Interviewer: A glutamate stands out at this site, the last of three in a row on a loop. The target is an ABM domain-containing protein from Acidobacteriota bacterium: MVIIGRDARGASKQIQLPDLLAYTSCGARLGSSSVPPMHGEGNMYVRLCEFLVRAGSQEEFARIYGSDGDWAVLFRRSREFCGTELLRDVETPRRYVTIDRWVSQAAWDSFLKNFGEEYRTLDVACERLNEEEPPLGSFVTVDSGGR

The starting design is a 94-residue minibinder: SELAELLAGLSKEQQRELAALSRDNPAAFRRFAEAAVERANASSGGSSSPEERRRNFRLRKAAKRMQYFEASGDEQGIDFFFKAAEEFIDIFSE

In silico complex, binder last:
Amino acid sequence: MVIIGRDARGASKQIQLPDLLAYTSCGARLGSSSVPPMHGEGNMYVRLCEFLVRAGSQEEFARIYGSDGDWAVLFRRSREFCGTELLRDVETPRRYVTIDRWVSQAAWDSFLKNFGEEYRTLDVACERLNEEEPPLGSFVTVDSGGR
Amino acid sequence: SELAELLAGLSKEQQRELAALSRDNPAAFRRFAEAAVERANASSGGSSSPEERRRNFRLRKAAKRMQYFEASGDEQGIDFFFKAAEEFIDIFSE
């Protein structure tokens, strides 16, 4: 990816940026190949996020990350957001997973472009709720016809 | 490595130089950030203190935000990337 930066004299220049998630688990593997976007209509882009929530923060976390919480309200600023679901691990009660559904990867990319400041602000504000956010990954649904 | 050793504990002058590097030579900054994340991941073993685990979590979050805003490619995305890079430098320098 190339972006515009500035040198020490303030002149504009192009900048090459690394994929910093290359050091993460499944998400990094999925991002390490140049797979073309899916051409199938009706397939959804799904982001799975994992959280280890700090002791004592679970009620606040669930309010913010739930299907009608602060994240869902923000994501609904995009008409291409299809919903979020919050799951709690039955064997590890402080472990949670969110399932965020978008019409396409382009829809998610456009959301970040259009609401990046709001996303960053909420993400920073929520950081205190969690001990860890291990990567899970991003997926495309495979329709019932196997296509 | 030589980069990882330089990144262990930064003065205010070094922090300012890294912030300028993120704007002036992003390829070099990317190498610094990669080494820092690798070091944080390697130091996450069972001997890490709670404070060190917390700092490493915050580093990974700042790095993740940098990647998210990398995809934008416009002036707003560049600004958000630089904000995340400065957050990364601040956390790494603690």
């Amino acid at each position: 990816m190339v972006i515009i930066g500035r040198d020490a004299r303030g002149a504009s220049k192009q900048i090459q940026l690394p994929d910093l998630l290359a050091y993460t688990s499944c998400g990094a593997r999925l991002g390490s190949s140049s797979v073309p976007p899916m051409h199938g209509e009706g397939n959804m882009y799904v982001r799975l996020c994992e959280f280890l929530v700090r002791a004592g923060s679970q009620e606040e976390f669930a309010r913010i990350y739930g299907s009608d919480g602060d994240w869902a309200v923000l994501f609904r600023r995009s008409r291409e957001f299809c919903g979020t679901e919050l799951l709690r691990d039955v064997e590890t009660p402080r472990r949670y997973v969110t399932i965020d559904r978008w019409v396409s990867q382009a829809a998610w990319d456009s959301f970040l472009k259009n609401f990046g400041e709001e996303y960053r602000t909420l993400d920073v504000a929520c950081e205190r709720l969690n001990e860890e956010e291990p990567p899970l990954g991003s997926f495309v649904t495979v329709d019932s016809g196997g296509r | 490595s030589e980069l990882a050793e330089l990144l262990a504990g930064l003065s205010k002058e070094q922090q300012r130089e890294l912030a300028a590097l993120s704007r002036d030579n992003p390829a070099a900054f990317r190498r610094f950030a990669e080494a820092a994340v690798e070091r944080a991941n390697a130091s996450s073993g069972g001997s890490s203190s709670p404070e060190e685990r917390r700092r490493n979590f915050r580093l990974r979050k700042a790095a993740k935000r940098m990647q998210y805003f990398e995809a934008s490619g416009d002036e707003q995305g560049i600004d958000f990337f630089f904000k995340a890079a400065e957050e990364f430098i601040d956390i790494f320098s603690e």

How do they meet?

Designer: That glutamate, the target's E133, lies in an acidic stretch facing the binder's fourth helix, while the fifth helix reaches the target's E117 and R120. Every structure and outcome here is a model's prediction, with nothing measured experimentally. Each round makes swaps in the binder, starting from the best design so far, the incumbent.

Interviewer: What happens with D24→P, F57→P, K61→E and A71→G?

Designer: F57 rests against the target's E127 and its loop from N130 to E133. K61 forms salt bridges with the target's D123 and E133, A71 grazes its D109, and D24 has no steady partner. Predicted binding is weaker, with no reliable pose. Proline may disrupt helix 4 and glutamate may repel the acids, but the effects cannot be separated.

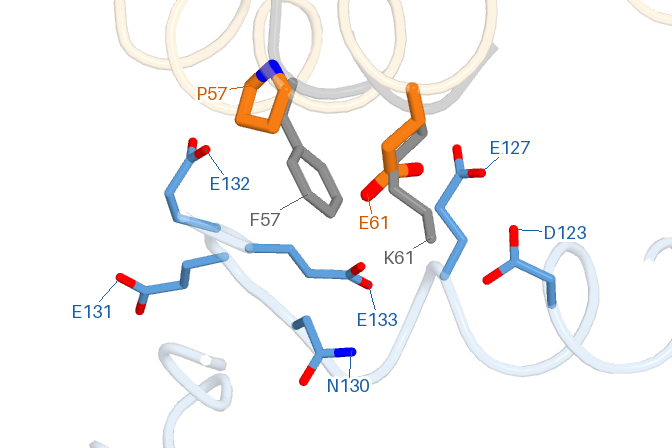
K61→E and F57→P laid onto the earlier pose near target D123, E127 and E133, with old side chains gray, new ones orange and target residues blue. In every panel, a dashed line is a polar contact in that particular model; the discussion ignores those that don't recur across predictions.

Interviewer: And K61→I alone?

Designer: This replaces the lysine bridging the target's D123 and E133. The design is predicted to bind more weakly and cannot be placed with confidence. Isoleucine has no charge, so the lost salt bridges are the likely cause.

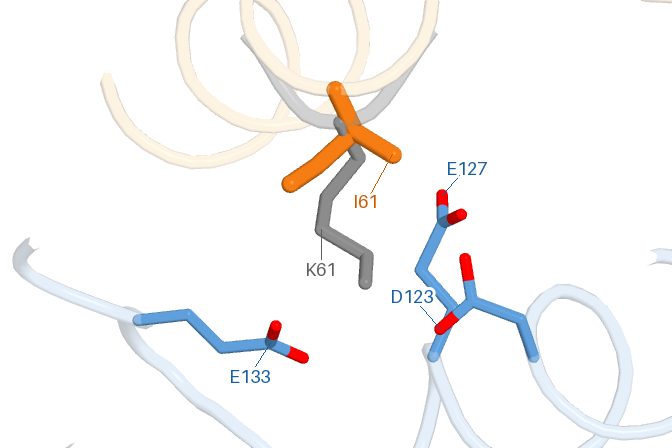
K61→I laid onto the earlier pose, with target D123, E127 and E133.

Interviewer: What about R30→M, R65→W, D74→E and K83→E?

Designer: R65 bridges the target's D123 and E127 and lies against its R120 and V124. K83 pairs with target E117 close to R120, D74 touches target K113, and R30 has no regular contact. The modelled interaction gets weaker and the pose is uncertain. Removing two positive charges that face acids could explain it, though neither swap is isolated.

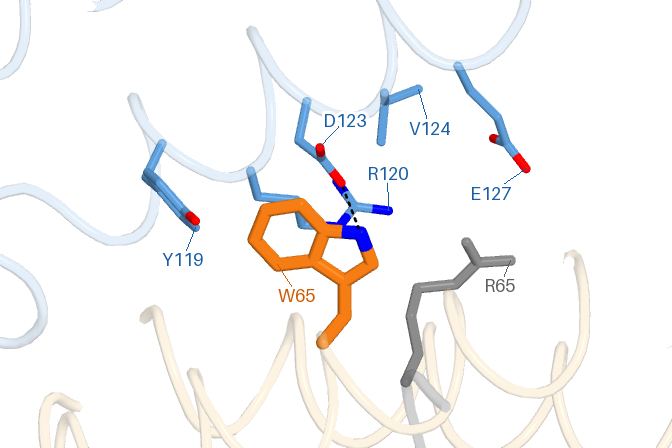
R65→W beside target R120, D123, V124 and E127.

Interviewer: Next come R54→Q, F57→K and E70→L.

Designer: The binder's R54 hydrogen-bonds to the target backbone at E127 and N130, near the target's own R54, a like charge. F57 covers the acidic loop, and E70 has no lasting partner. This version is predicted to bind worse, without a dependable pose. Lysine looks suited to an acidic loop, but may be a poor substitute for a broad ring.

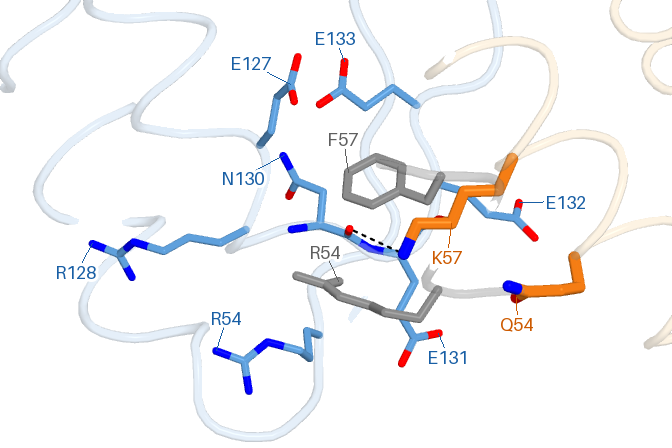
F57→K and R54→Q near target R54, E127 and N130 through E133.

Interviewer: How does F57→L fare by itself?

Designer: The ring it replaces spans the target's E127 and N130 through E133. Predicted binding is weaker, and no clear placement emerges. Leucine is also hydrophobic, so phenylalanine's size and flat face probably matter.

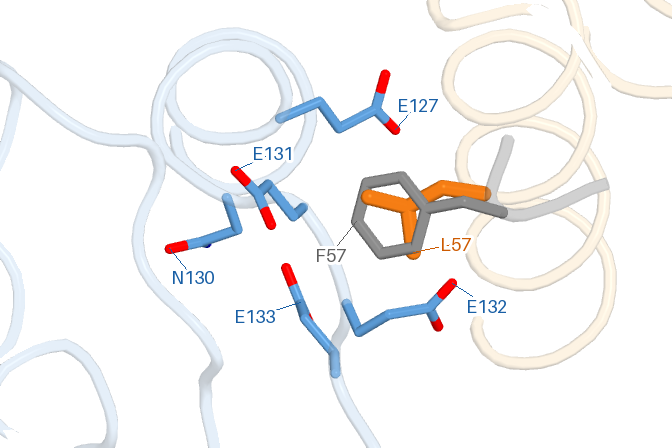
F57→L with target E127 and N130 through E133.

Interviewer: What do D24→K, R30→L, K64→F and F81→S do?

Designer: Of the old residues, only K64 reaches the target, brushing E133. The variant is predicted to bind more weakly, with its position unresolved. Such sparse contacts explain little, although losing F81 might loosen the binder's own fold.

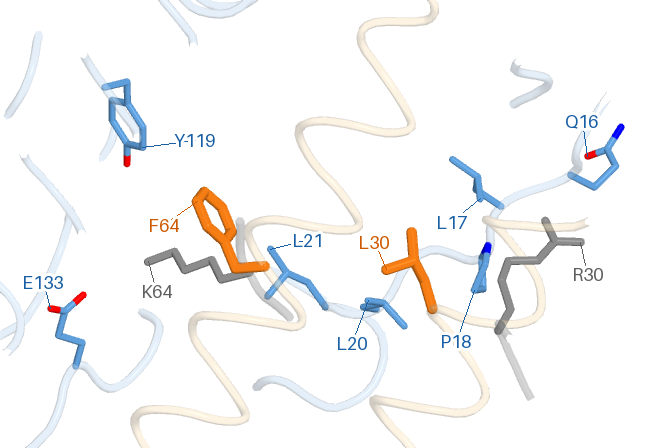
K64→F and R30→L laid onto the earlier pose, with target L17, L20, L21, Y119 and E133.

Interviewer: Then E34→V, N41→I and F57→H?

Designer: E34 and N41, in helix 3, make no steady target contact, while F57 lies along the acidic loop. The modelled interaction gets weaker and lacks a trustworthy pose. Histidine's smaller, more polar ring may cover the loop less well, but the other swaps could contribute.

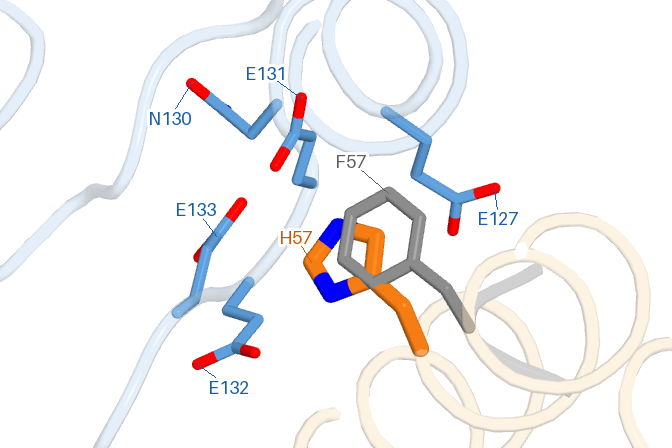
F57→H beside target E127 and N130 through E133.

Interviewer: What follows from K61→P?

Designer: It removes the lysine paired with the target's D123 and E133. Predicted binding is weaker, and the model settles on no arrangement. Proline cannot make those salt bridges and probably distorts helix 4 too.

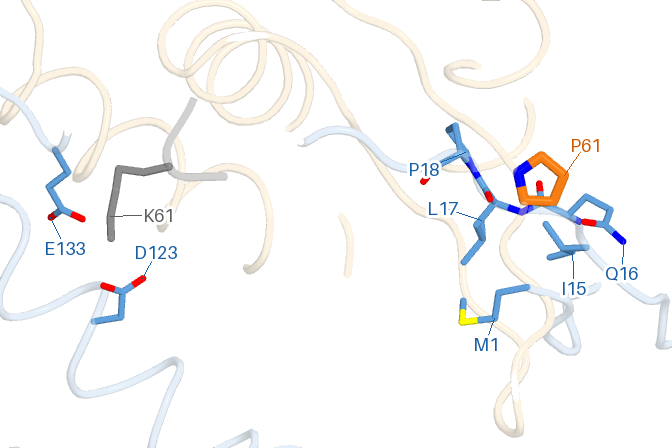
K61→P laid onto the earlier pose, with target residues including D123 and E133.

Interviewer: Take E34→D, K64→E, F69→Y and F80→N.

Designer: F69 sits against the target's G116 and R120, and F80 against its G116 and E117. K64 skims target E133, and E34 has no stable partner. Together the swaps are predicted to bind worse, leaving the pose in doubt. A new acid near E133 may be repelled, or the altered rings may fit less well.

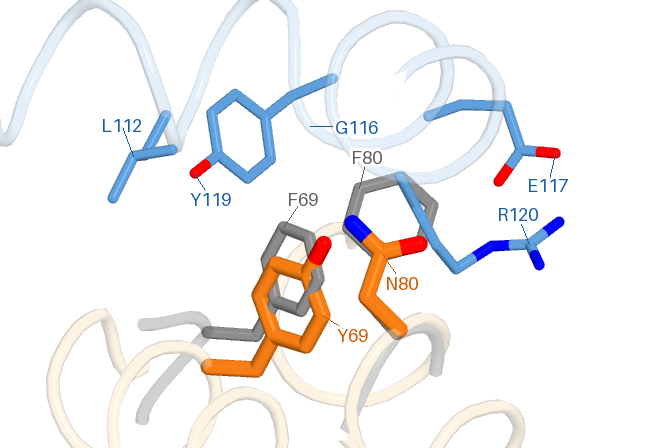
F69→Y and F80→N near target G116, E117 and R120.

Interviewer: And P26→K, A33→F and K61→H?

Designer: P26 and A33 have no regular target contact, whereas K61 holds the target's D123 and E133. The modelled interaction gets weaker, with no convincing placement. Histidine is short and mostly uncharged, which fits a need for lysine's charge and reach, though it is not the only change.

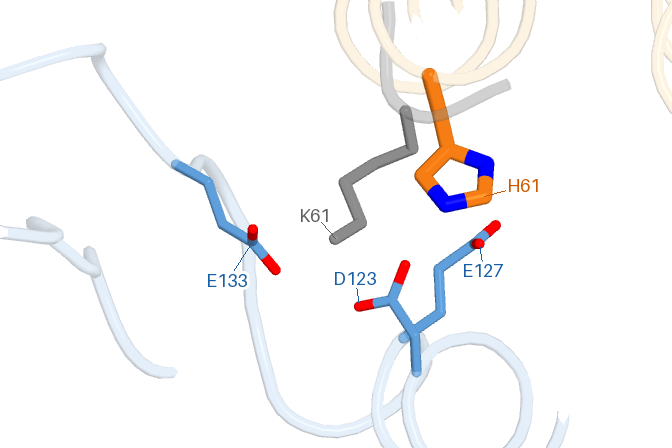
K61→H laid onto the earlier pose, with target D123, E127 and E133.

Interviewer: What about R54→L alone?

Designer: The arginine bonds to the target backbone at E127 and N130, despite the positive charge nearby. With leucine, the design is predicted to bind more weakly, and its pose is unreliable. Any relief from repulsion seems outweighed by losing a side chain that can donate hydrogen bonds.

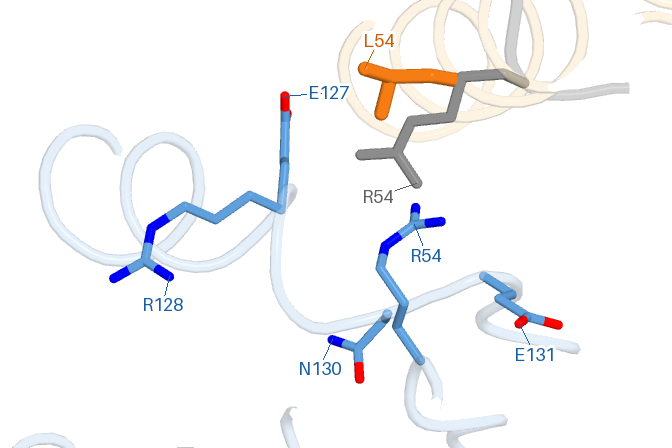
R54→L near target R54, E127 and N130.

Interviewer: How does Y68→L fare?

Designer: Y68, in helix 4, hydrogen-bonds to the target's R47 and nestles against its W108, L112 and Y119. Predicted binding is stronger, so this becomes the incumbent. The pose shifts, and L68 keeps only the contacts with L112 and Y119. Perhaps a compact hydrophobic side chain lets the helix seat better, making the hydrogen bond dispensable.

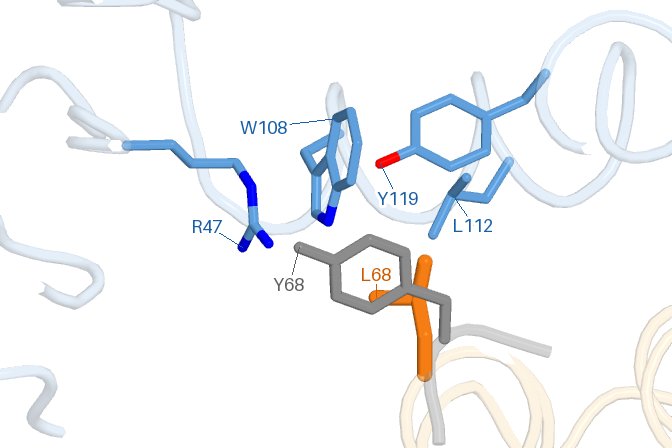
Y68→L with target R47, W108, L112 and Y119.

Interviewer: With L68 in place, what of K61→R, R65→K and K83→L?

Designer: All three old residues form salt bridges with the target: K61 with D123 and E133, R65 with D123 and E127, and K83 with E117. The variant is predicted to bind worse and has no secure pose. Exchanging lysine and arginine preserves charge but alters geometry, while leucine abandons a bridge. Either could be responsible.

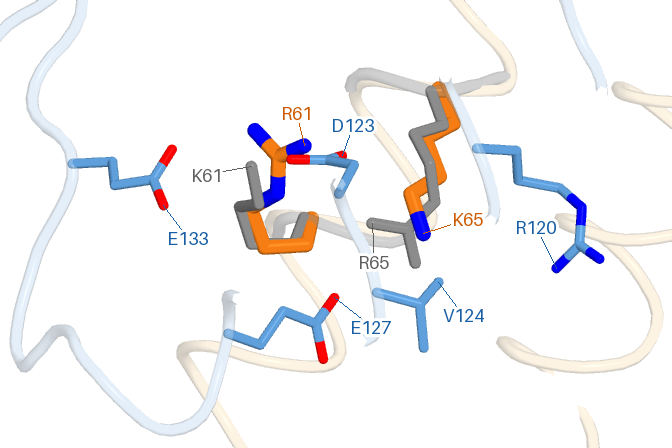
K61→R and R65→K laid onto the earlier pose, with target D123, E127 and E133.

Interviewer: Next are F80→D, A84→S and S93→N, all in helix 5.

Designer: F80 leans on the target's G116 and E117, and the other two lack steady partners. The modelled interaction gets stronger, and all three swaps carry forward. In a shifted pose, D80 still touches G116 and hydrogen-bonds to the backbone of E117. S84 grazes target R120, the binder's R65 regains contact with that arginine, and N93 stays unengaged. Polar side chains may suit this charged edge, but no single swap can take the credit.

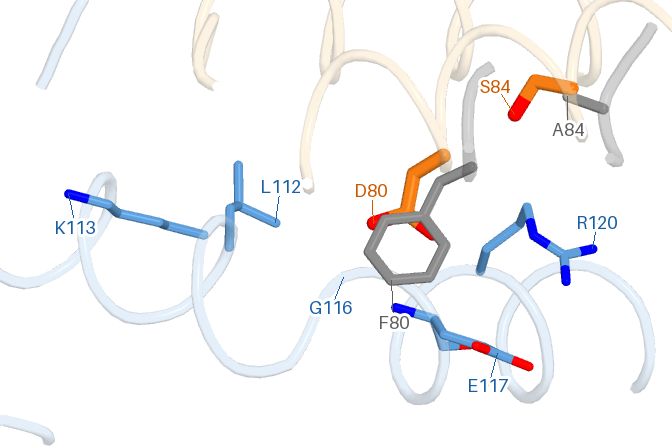
F80→D and A84→S near target G116, E117 and R120.

Interviewer: What happens with F57→Y, R65→Y, F69→R and E70→M?

Designer: F57 covers the acidic loop, R65 bridges the target's D123 and E127, F69 meets its G116 and R120, and E70 has no settled contact. Predicted binding is far weaker, with no credible pose. The tyrosine at 65 cannot form salt bridges, and the arginine at 69 may repel target R120, so the added hydroxyl at 57 need not be to blame.

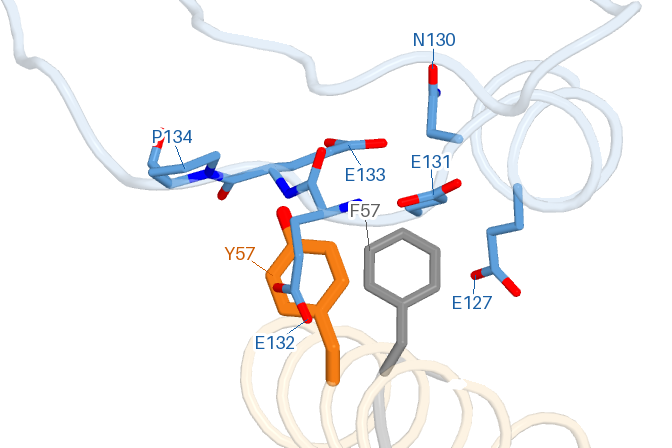
F57→Y laid onto the earlier pose, with target E127 and N130 through P134.

Interviewer: And R54→Q by itself?

Designer: The arginine still bonds to the target backbone at E127 and N130, near target R54. Predicted binding is about the same, so the incumbent stays. The pose shifts, and Q54 keeps the bond to E127 alone. The binder's R58 gains a salt bridge with target E127, and its E87 rests against target R120. Unlike leucine, glutamine can donate a hydrogen bond, which may be why it is tolerated.

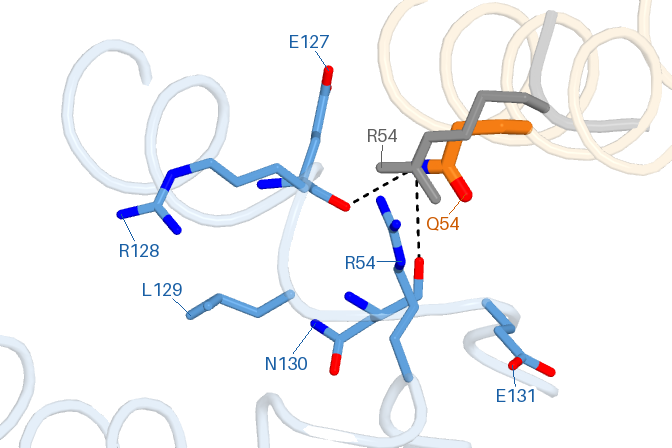
R54→Q near target R54, E127 and N130.

Interviewer: What about G9→S, L21→A, R54→Q and K64→R?

Designer: The binder's G9 and L21, in helices 1 and 2, have no steady target contact. R54 makes its backbone bonds, and K64 only brushes target E133. This design is predicted to bind far more tightly and becomes the incumbent. The pose shifts: S9 meets the target's G5, A21 lightly touches the target's L21, and Q54 and R64 hydrogen-bond to the target backbone at E127 and E133 respectively. Since R54→Q alone changes little, the gain probably involves the other swaps. Arginine's reach may secure the loop, and alanine may allow a closer approach.

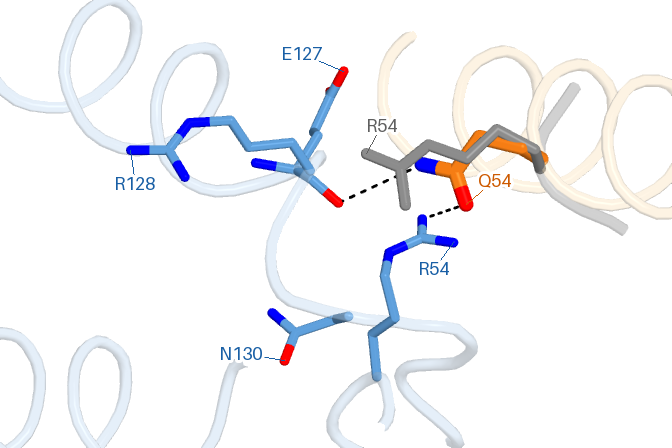
R54→Q with the old binder laid onto the new pose, near target R54, E127, R128 and N130.

Interviewer: Which design is best overall?

Designer: That one, with a confidently modelled interface and far stronger predicted binding than the start: SELAELLASLSKEQQRELAAASRDNPAAFRRFAEAAVERANASSGGSSSPEERQRNFRLRKAARRMQLFEASGDEQGIDDFFKSAEEFIDIFNE

It carries G9→S, L21→A, R54→Q, K64→R, Y68→L, F80→D, A84→S and S93→N.

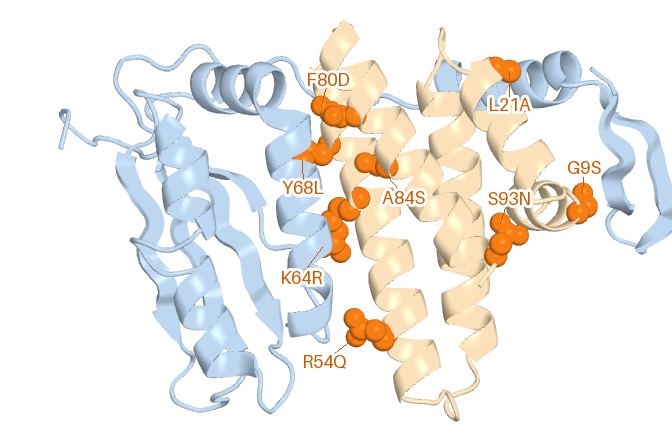
The whole final complex, with the target pale blue, the binder pale orange and side chains that differ from the start as orange spheres.

Interviewer: So what does this target want from a binder?

Designer: The predictions favor a helix presenting positive side chains to the target's D123, E127, E132 and E133. The binder's R60, K61 and R65 supply the salt bridges, with F57 lying flat along the loop. Hydrogen-bond donors at binder positions 54 and 64 reach the target backbone, and leucine at 68 suits the target's L112 and Y119. The best design also keeps F69 and D80 against target G116, and pairs K83 and E87 with target E117 and R120 respectively.

It has a second, largely hydrophobic contact area that the start lacks. There the binder's L3, L6, L18 and F32 meet the target's helix from L17 to T24, though no swap tests those positions.

The predictions argue against leucine at 54 or 57 and against removing the charge at 61. Less certainly, they discourage replacing R65 or K83, or placing an acid opposite the target's acidic loop.